Mutating a minibinder against a pentatricopeptide repeat protein

The surface covered by this 89-residue minibinder is mostly helical, a patch of aromatic and aliphatic side chains with acidic residues alongside. It belongs to the pentatricopeptide repeat-containing protein At5g48910-like from Chenopodioideae, and the sequence used may be a single domain of that protein. All structures and binding effects described here came from a prediction model, and none was measured in a laboratory.

Target sequence: MYCKCGELESARKVFDKRPRRNLITWSAIMGGYGMHGNVDEVFFLFDTMLIAGVWPDEVMFTTILTACSHGGRVKEGEEYFEMMVEIFHIRPTKEHCSCMVDMLGRAGKIEEARGIIESMEMEPDACLWRAFLGACKIQGKSEITVRGKLWRLTD

Starting binder sequence: SEKELEELREFLRRALEIHRAGRLPKMQSLIILVFLIQRTVSYQDGDPEAKKKAEELRKKLKEYLASGEDPSEEFADEVERVAEEILAQ

A model of the two together, with the target as the first chain:
Amino acid sequence: MYCKCGELESARKVFDKRPRRNLITWSAIMGGYGMHGNVDEVFFLFDTMLIAGVWPDEVMFTTILTACSHGGRVKEGEEYFEMMVEIFHIRPTKEHCSCMVDMLGRAGKIEEARGIIESMEMEPDACLWRAFLGACKIQGKSEITVRGKLWRLTD
Amino acid sequence: SEKELEELREFLRRALEIHRAGRLPKMQSLIILVFLIQRTVSYQDGDPEAKKKAEELRKKLKEYLASGEDPSEEFADEVERVAEEILAQ
């Protein structure tokens, strides 16, 4: 999508004129608004998409959660993650979980981030561990236990 | 903001119209309604009875999704009633 407001406005005009808009088209325009920090427009577009009968997939929720993370909308990010699982019946991907852990960690919400990691159906990768453990260090923790593994965080 | 809350309420009204007109599959329109109810209640953050009702709808919907059963007319009526109560505020 675009980094500039003028380019986003032009993309929006093209988007609005399309006779049929598929999920990829919705994801692209929402990603653009998310990159510009207009997270409320991302939410508005999601609601509009649902009313138009276009159903979200896991990639759409990656777009939404990423927008929440970049915009610092931690409460909404947690709510959208919960609704993704419980209402839209979409299993969290590694990408969803990484986004949540990064967002929660940067907000200092270590126990909530731990909860995401404990619930994962797959093993966290090195990038996710680095993000989580880094957040723990910033919060002054010397050690932490997650998924039955002890991590020592001091130099 | 007040603008964002009014936008949510307008989406809820439209979702009710779509559901009643049968323009989407019944389960799909009910999911949209429960989602918009939850969003509206969370945004206002001041009516504990509305929050309780929204949570009950979400839990019942989760049961239907897990079982694969078609939603009962009683559940559908309850979703509509809760939506109308929220919109009347």

In the starting model, the binder's first helix lay against target Phe44, Asp47, Thr48 and Ile51. Its second helix covered the target's hydrophobic Phe46, Leu50, Trp55, Tyr80, Met83 and Phe88, and its third ran past target Glu82, Glu86 and Ile87. Each step mutated the best design so far and was compared with it.

Step 1. Binder Ile31, in the second helix, was mutated to Ala, and the predicted effect was strongly negative. The isoleucine had packed against target Trp55, Ile87 and Phe88, whereas alanine made no lasting contact. The binder shifted, and its Ile32, Phe35 and Gln38 lost their packing on target Trp55, Tyr80 and Met83, respectively. A lone methyl group was probably too small to keep a hold on this hydrophobic patch. The starting design was kept.

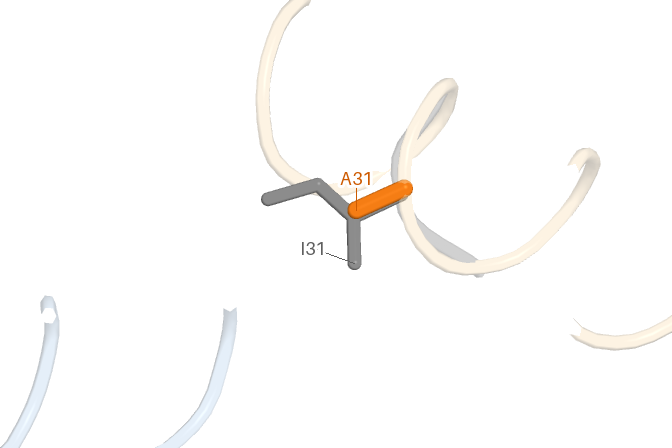
Ile31 to Ala, with the old binder laid onto the new pose and no target residue near enough to draw; close-ups show old side chains in gray, new ones in orange and target residues in blue. Each close-up shows one of several predicted models, with close polar atoms joined by dashes; the description keeps to bonds found in a majority of the models.

Step 2. Binder Ile31 to Val, Arg58 to Pro and Leu65 to Ile together scored far below the starting design and were discarded. In the third helix, Arg58 had formed salt bridges with target Glu82 and Glu86, and both it and Leu65 had touched target Ile87. The variant could not be placed reliably, so its contacts were unknown. Proline within a helix often disrupts the backbone, but its effect could not be separated from the others.

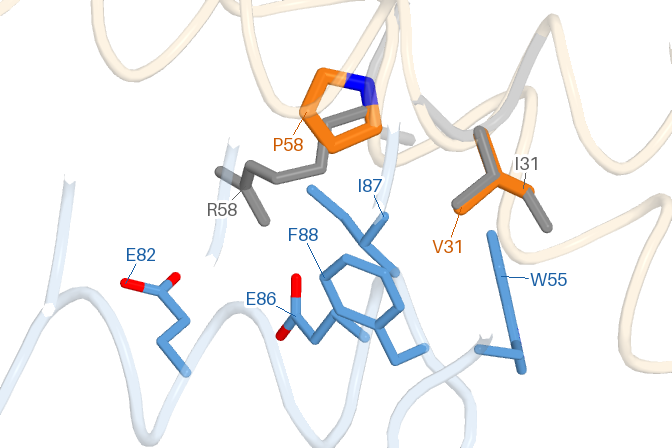
Ile31 to Val and Arg58 to Pro, laid onto the earlier pose beside target Trp55, Glu82, Glu86, Ile87 and Phe88.

Step 3. With binder Phe35 changed to Tyr in the second helix, predicted binding was improved. The ring kept its packing against target Phe46, Leu50, Tyr80, Met83 and Phe88 and now also touched Asp47 and Ile87. The tyrosine additionally formed hydrogen bonds with target Asp47 and Tyr80. It probably suited the site because its ring filled the hydrophobic pocket while its hydroxyl found polar partners. This variant became the best design so far.

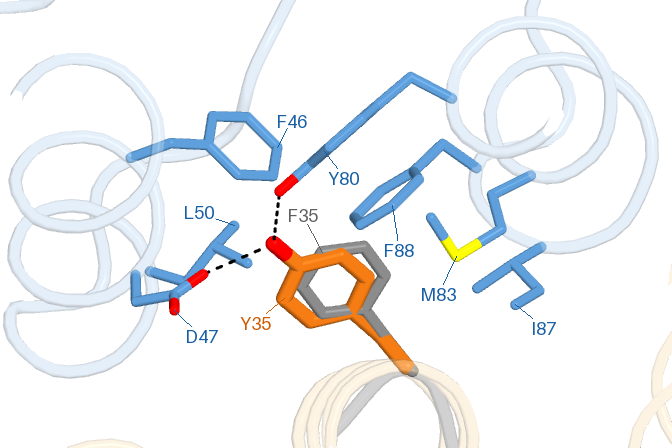
Phe35 to Tyr among target Phe46, Asp47, Leu50, Tyr80, Met83, Ile87 and Phe88.

Step 4. Arg58 to Lys, Lys62 to Glu and Ala66 to Ser, all in the binder's third helix, were predicted to be very damaging as a set. Arg58 had paired with target Glu82 and Glu86, Lys62 had paired with Glu86, and Ala66 had grazed target His89. The binder adopted a different pose, with Lys58 and Glu62 against target Ile51 and Ser66 making no persistent contact. A glutamate facing target Glu86 may have been repelled, although no mutation was isolated. None was retained.

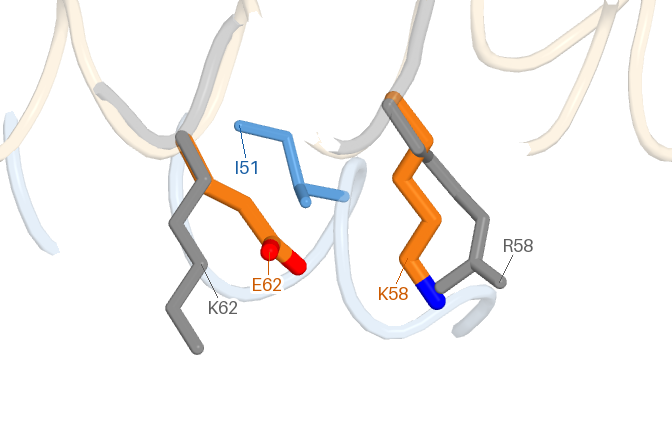
Arg58 to Lys and Lys62 to Glu near target Ile51, with the old binder laid onto the new pose.

Step 5. Mutating binder Tyr35 to Met gave what was expected to be a much weaker binder. In an altered pose, methionine touched target Leu50, Trp55 and Phe88, and the hydrogen bonds to Asp47 and Tyr80 were gone. Since phenylalanine had held the original pose without a hydroxyl, the pocket seemed to need a broad, rigid ring more than hydrophobicity alone. Tyr35 stayed.

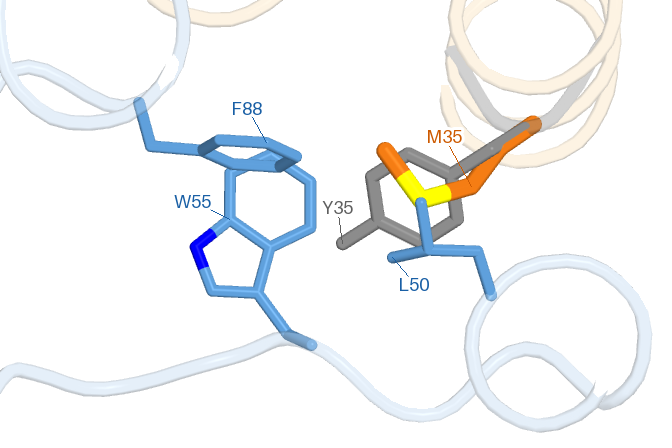
Tyr35 to Met with target Leu50, Trp55 and Phe88, the old binder laid onto the new pose.

Step 6. Binder Leu61 to Trp, Lys62 to Asn and Ala66 to His sharply reduced predicted binding. Trp61, in the third helix, kept the leucine's packing on target Ile87 and added a hydrogen bond to its backbone. Asn62 only brushed target Glu86, where lysine had made a salt bridge, and His66 found no stable partner. The lost charge pair or the added bulk could have been responsible. The set was dropped despite its new hydrogen bond.

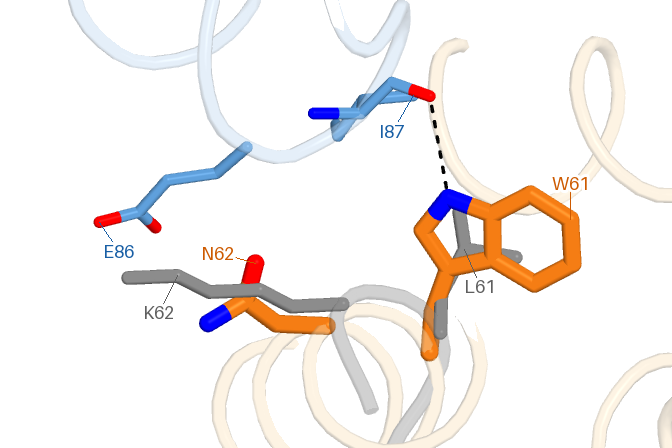
Leu61 to Trp and Lys62 to Asn beside target Glu86 and Ile87.

Step 7. Binder Arg58 to His, made alone, scored far below the best design so far. Arginine had packed on target Ile87 and formed salt bridges with Glu82 and Glu86, while the variant had no trustworthy pose. Histidine is shorter, mostly uncharged and less favorable in a helix, but without new contacts to inspect, the cause remained open. Arg58 was kept.

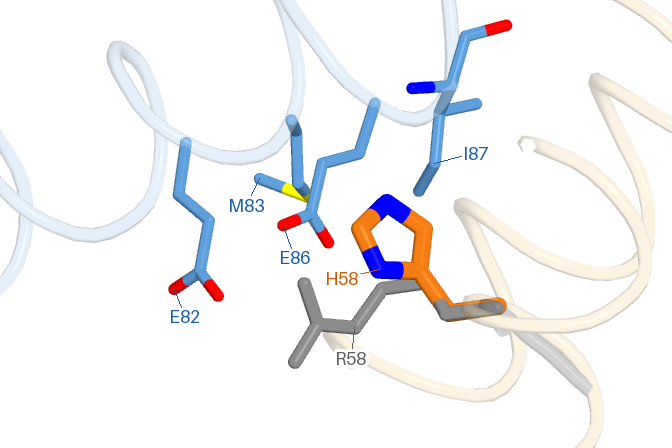
Arg58 to His, laid onto the earlier pose near target Glu82, Met83, Glu86 and Ile87.

Step 8. Binder Ser42 to Asn left predicted binding essentially unchanged. From the second helix, serine had only skimmed target Lys75 and Glu79, and the longer asparagine rested against Glu79. This peripheral contact between polar side chains apparently added little, and the mutation was not carried forward.

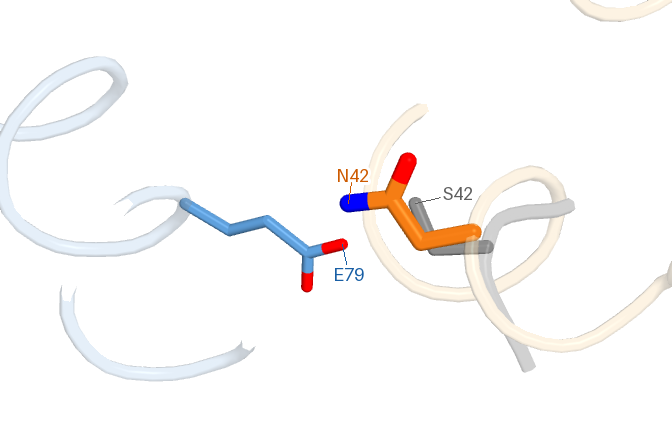
Ser42 to Asn next to target Glu79.

Step 9. For binder Leu24 to Phe, Ile31 to His and Val34 to Ile, the predicted effect was severely negative. Leu24, in a loop, had lain against target Gly53, and Val34, in the second helix, against target Ile87. No dependable pose emerged. A polar histidine may have been a poor match for target Trp55, Ile87 and Phe88, though the other mutations also added bulk at existing contacts. All were discarded.

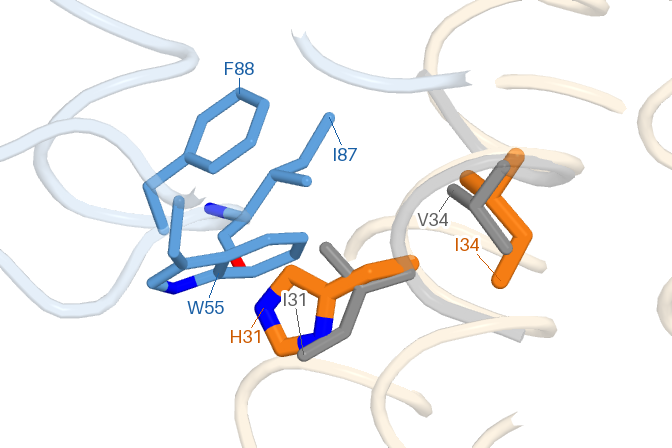
Ile31 to His and Val34 to Ile, laid onto the earlier pose by target Trp55, Ile87 and Phe88.

Step 10. The variant with binder Glu4 to Val, Ser42 to Gln and Lys62 to Met was expected to bind far more weakly and was set aside. Valine removed a negative charge in the first helix near target Asp40, and glutamine lengthened a peripheral side chain. Methionine could not form the lysine's salt bridge with target Glu86. That loss was shared with steps 4 and 6, which suggested that Lys62 mattered in this design, but it was never mutated alone and this variant's pose was uncertain.

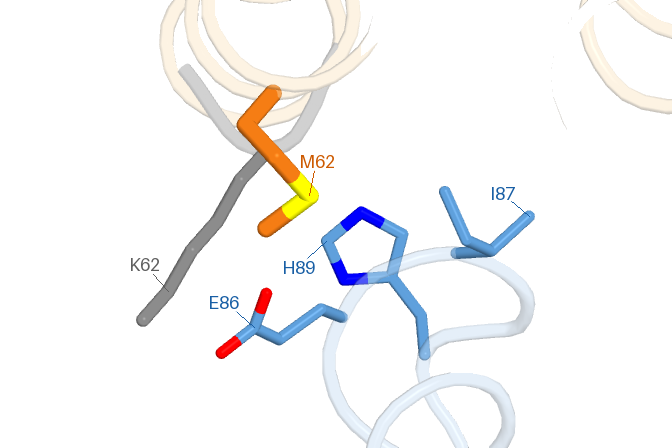
Lys62 to Met with target Glu86, Ile87 and His89.

Step 11. Binder Arg14 to Asp, in the first helix, was predicted to be tolerated, with no real gain or loss. Arginine had been in marginal contact with target Ile51, and aspartate packed against it. Neither had a charged partner on the target, which may explain why reversing the charge mattered so little. Arg14 remained.

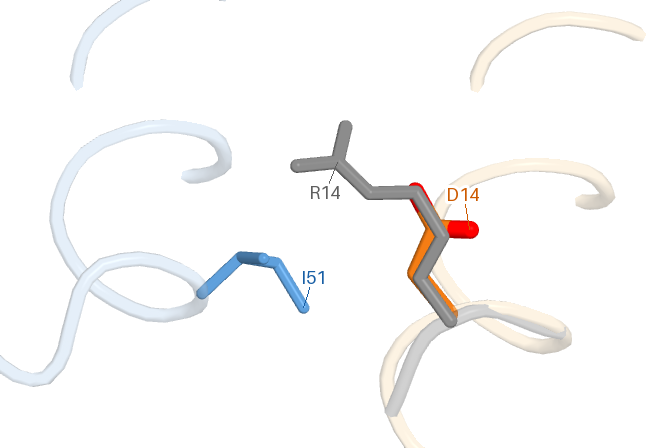
Arg14 to Asp beside target Ile51.

Step 12. Binder Glu4 to Arg, Ile31 to Pro and Glu55 to Arg were together predicted to be advantageous. Where Glu4 had sat near the like charge of target Asp40, Arg4 packed on target Phe43 and formed a salt bridge with Asp47. Pro31 gave up target Ile87 and Phe88 but, unlike alanine, kept contact with Trp55. It lay near the start of the second helix, where proline is more easily accommodated. Binder residue 55, in the third helix, made no sustained contact before or after. Elsewhere, binder Arg39 gained a salt bridge and Ser42 a hydrogen bond, both with target Glu79. Better charge matching was a plausible reason, though no single mutation could be credited. All three entered the best design so far.

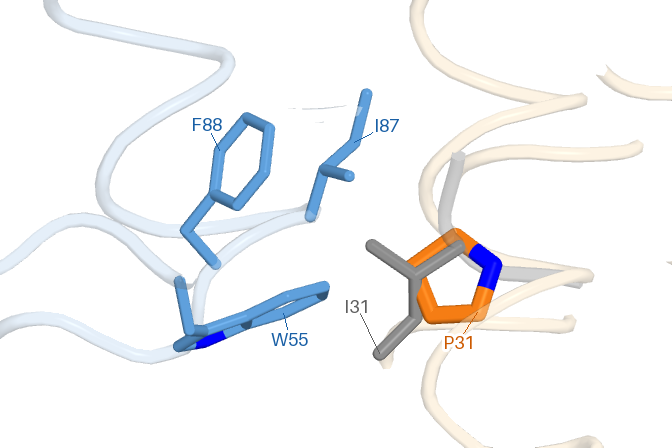
Ile31 to Pro with target Trp55, Ile87 and Phe88.

Step 13. When binder Arg58 was mutated to Ala, predicted binding was about the same. The salt bridges with target Glu82 and Glu86 and the packing on Ile87 disappeared, leaving a faint touch on Glu86, and binder Gln38 lost target Met83. These contacts were therefore apparently dispensable here. The penalty in step 7 may have reflected histidine's shape or weaker helix preference, or the different parent design. Alanine offered no advantage, so Arg58 stayed.

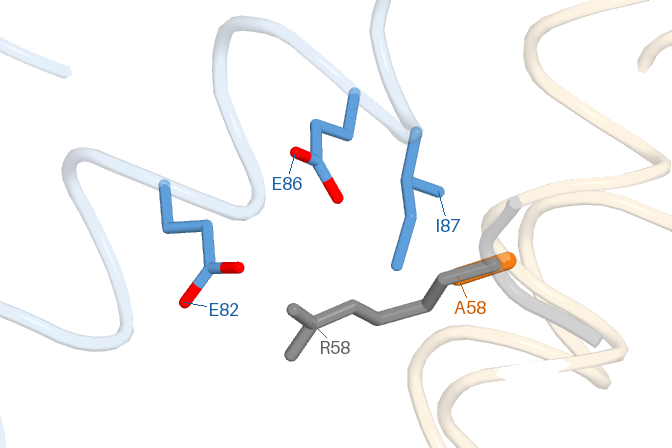
Arg58 to Ala near target Glu82, Glu86 and Ile87.

Step 14. Binder Val34 to Phe scored below the best design so far. Phenylalanine still packed on target Ile87, but binder Gln38, Arg58 and Leu65 lost their packing on target Met83, Ile87 and His89, respectively. The larger ring probably crowded a spot that valine already filled, displacing its neighbors. Val34 was retained.

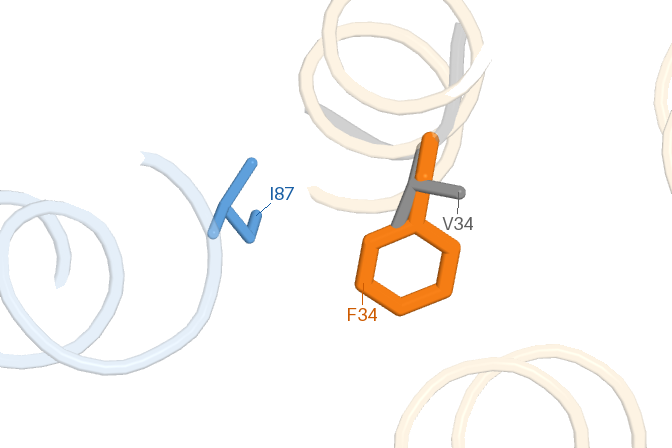
Val34 to Phe against target Ile87.

Step 15. Combining binder Arg39 to Asp, Tyr43 to Glu and Leu65 to Met greatly reduced predicted binding. In the second helix, Arg39 had paired with target Glu79, hydrogen bonded to Tyr80 and packed on Tyr80 and Met83, while Tyr43 had hydrogen bonded to target Glu76. Leu65 had touched target Ile87 and His89. The variant could not be positioned with confidence. Repulsion between the new carboxylates and the target's glutamates was a likely contributor, and the set was abandoned.

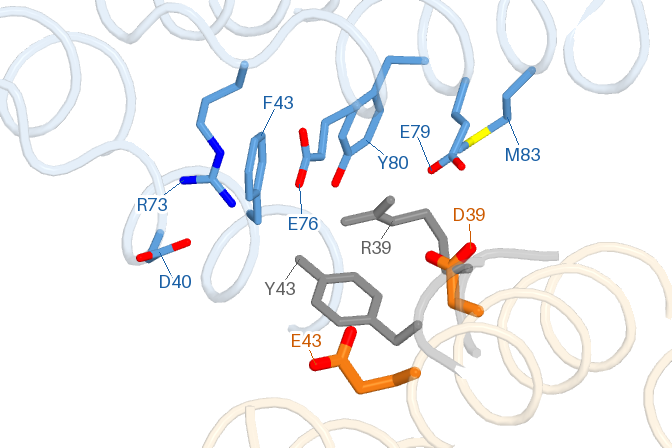
Arg39 to Asp and Tyr43 to Glu with target Asp40, Phe43, Arg73, Glu76, Glu79, Tyr80 and Met83.

Step 16. Binder Arg39 to Tyr, on its own, was predicted to be highly damaging. Tyrosine lay against target Glu79 without the salt bridge and lost the contacts with Tyr80 and Met83. Binder Gln38 also lost target Met83, and Ser42 its hydrogen bond to Glu79. As even a neutral replacement was costly, the site seemed to depend on arginine's charge, reach and hydrogen bonding. Arg39 was kept.

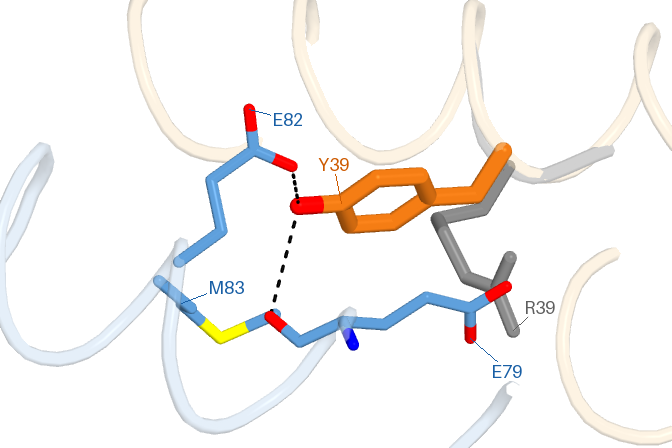
Arg39 to Tyr near target Glu79, Glu82 and Met83, with the old binder laid onto the new pose.

The best design overall came from step 12 and carried Glu4 to Arg, Ile31 to Pro, Phe35 to Tyr and Glu55 to Arg. It was expected to be a much stronger binder than the starting design, and its interface was modelled with confidence.

Final binder sequence: SEKRLEELREFLRRALEIHRAGRLPKMQSLPILVYLIQRTVSYQDGDPEAKKKARELRKKLKEYLASGEDPSEEFADEVERVAEEILAQ

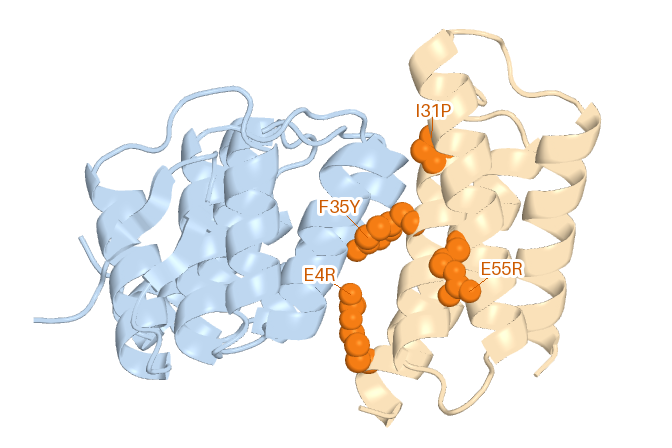
The whole final complex, with the target in pale blue, the binder in pale orange and the side chains that differ from the start as orange spheres.

For this target, the predictions favored an interface built around binder positions 35 and 39. Position 35 needed an aromatic ring in the pocket of target Phe46, Leu50, Tyr80, Met83 and Phe88, preferably a tyrosine that also hydrogen bonded to Asp47 and Tyr80. Position 39 did best as arginine, reaching target Glu79 and Tyr80. Around them, the favored design had nonpolar side chains at 31 and 32 against target Trp55, a compact one at 34 and leucines at 61 and 65 against target Ile87, and Phe11 against target Phe44 and Ile51.

Positive charge at binder positions 4 and 62 appeared to suit the target's acidic residues, although that evidence came only from combined mutations. Positions 14 and 42 each tolerated a polar substitution, and 58 tolerated alanine. The predictions argued against alanine at 31, a bulky ring at 34, methionine at 35, tyrosine at 39 and histidine at 58, and, more tentatively, against acidic side chains facing target Glu76, Glu79 or Glu86.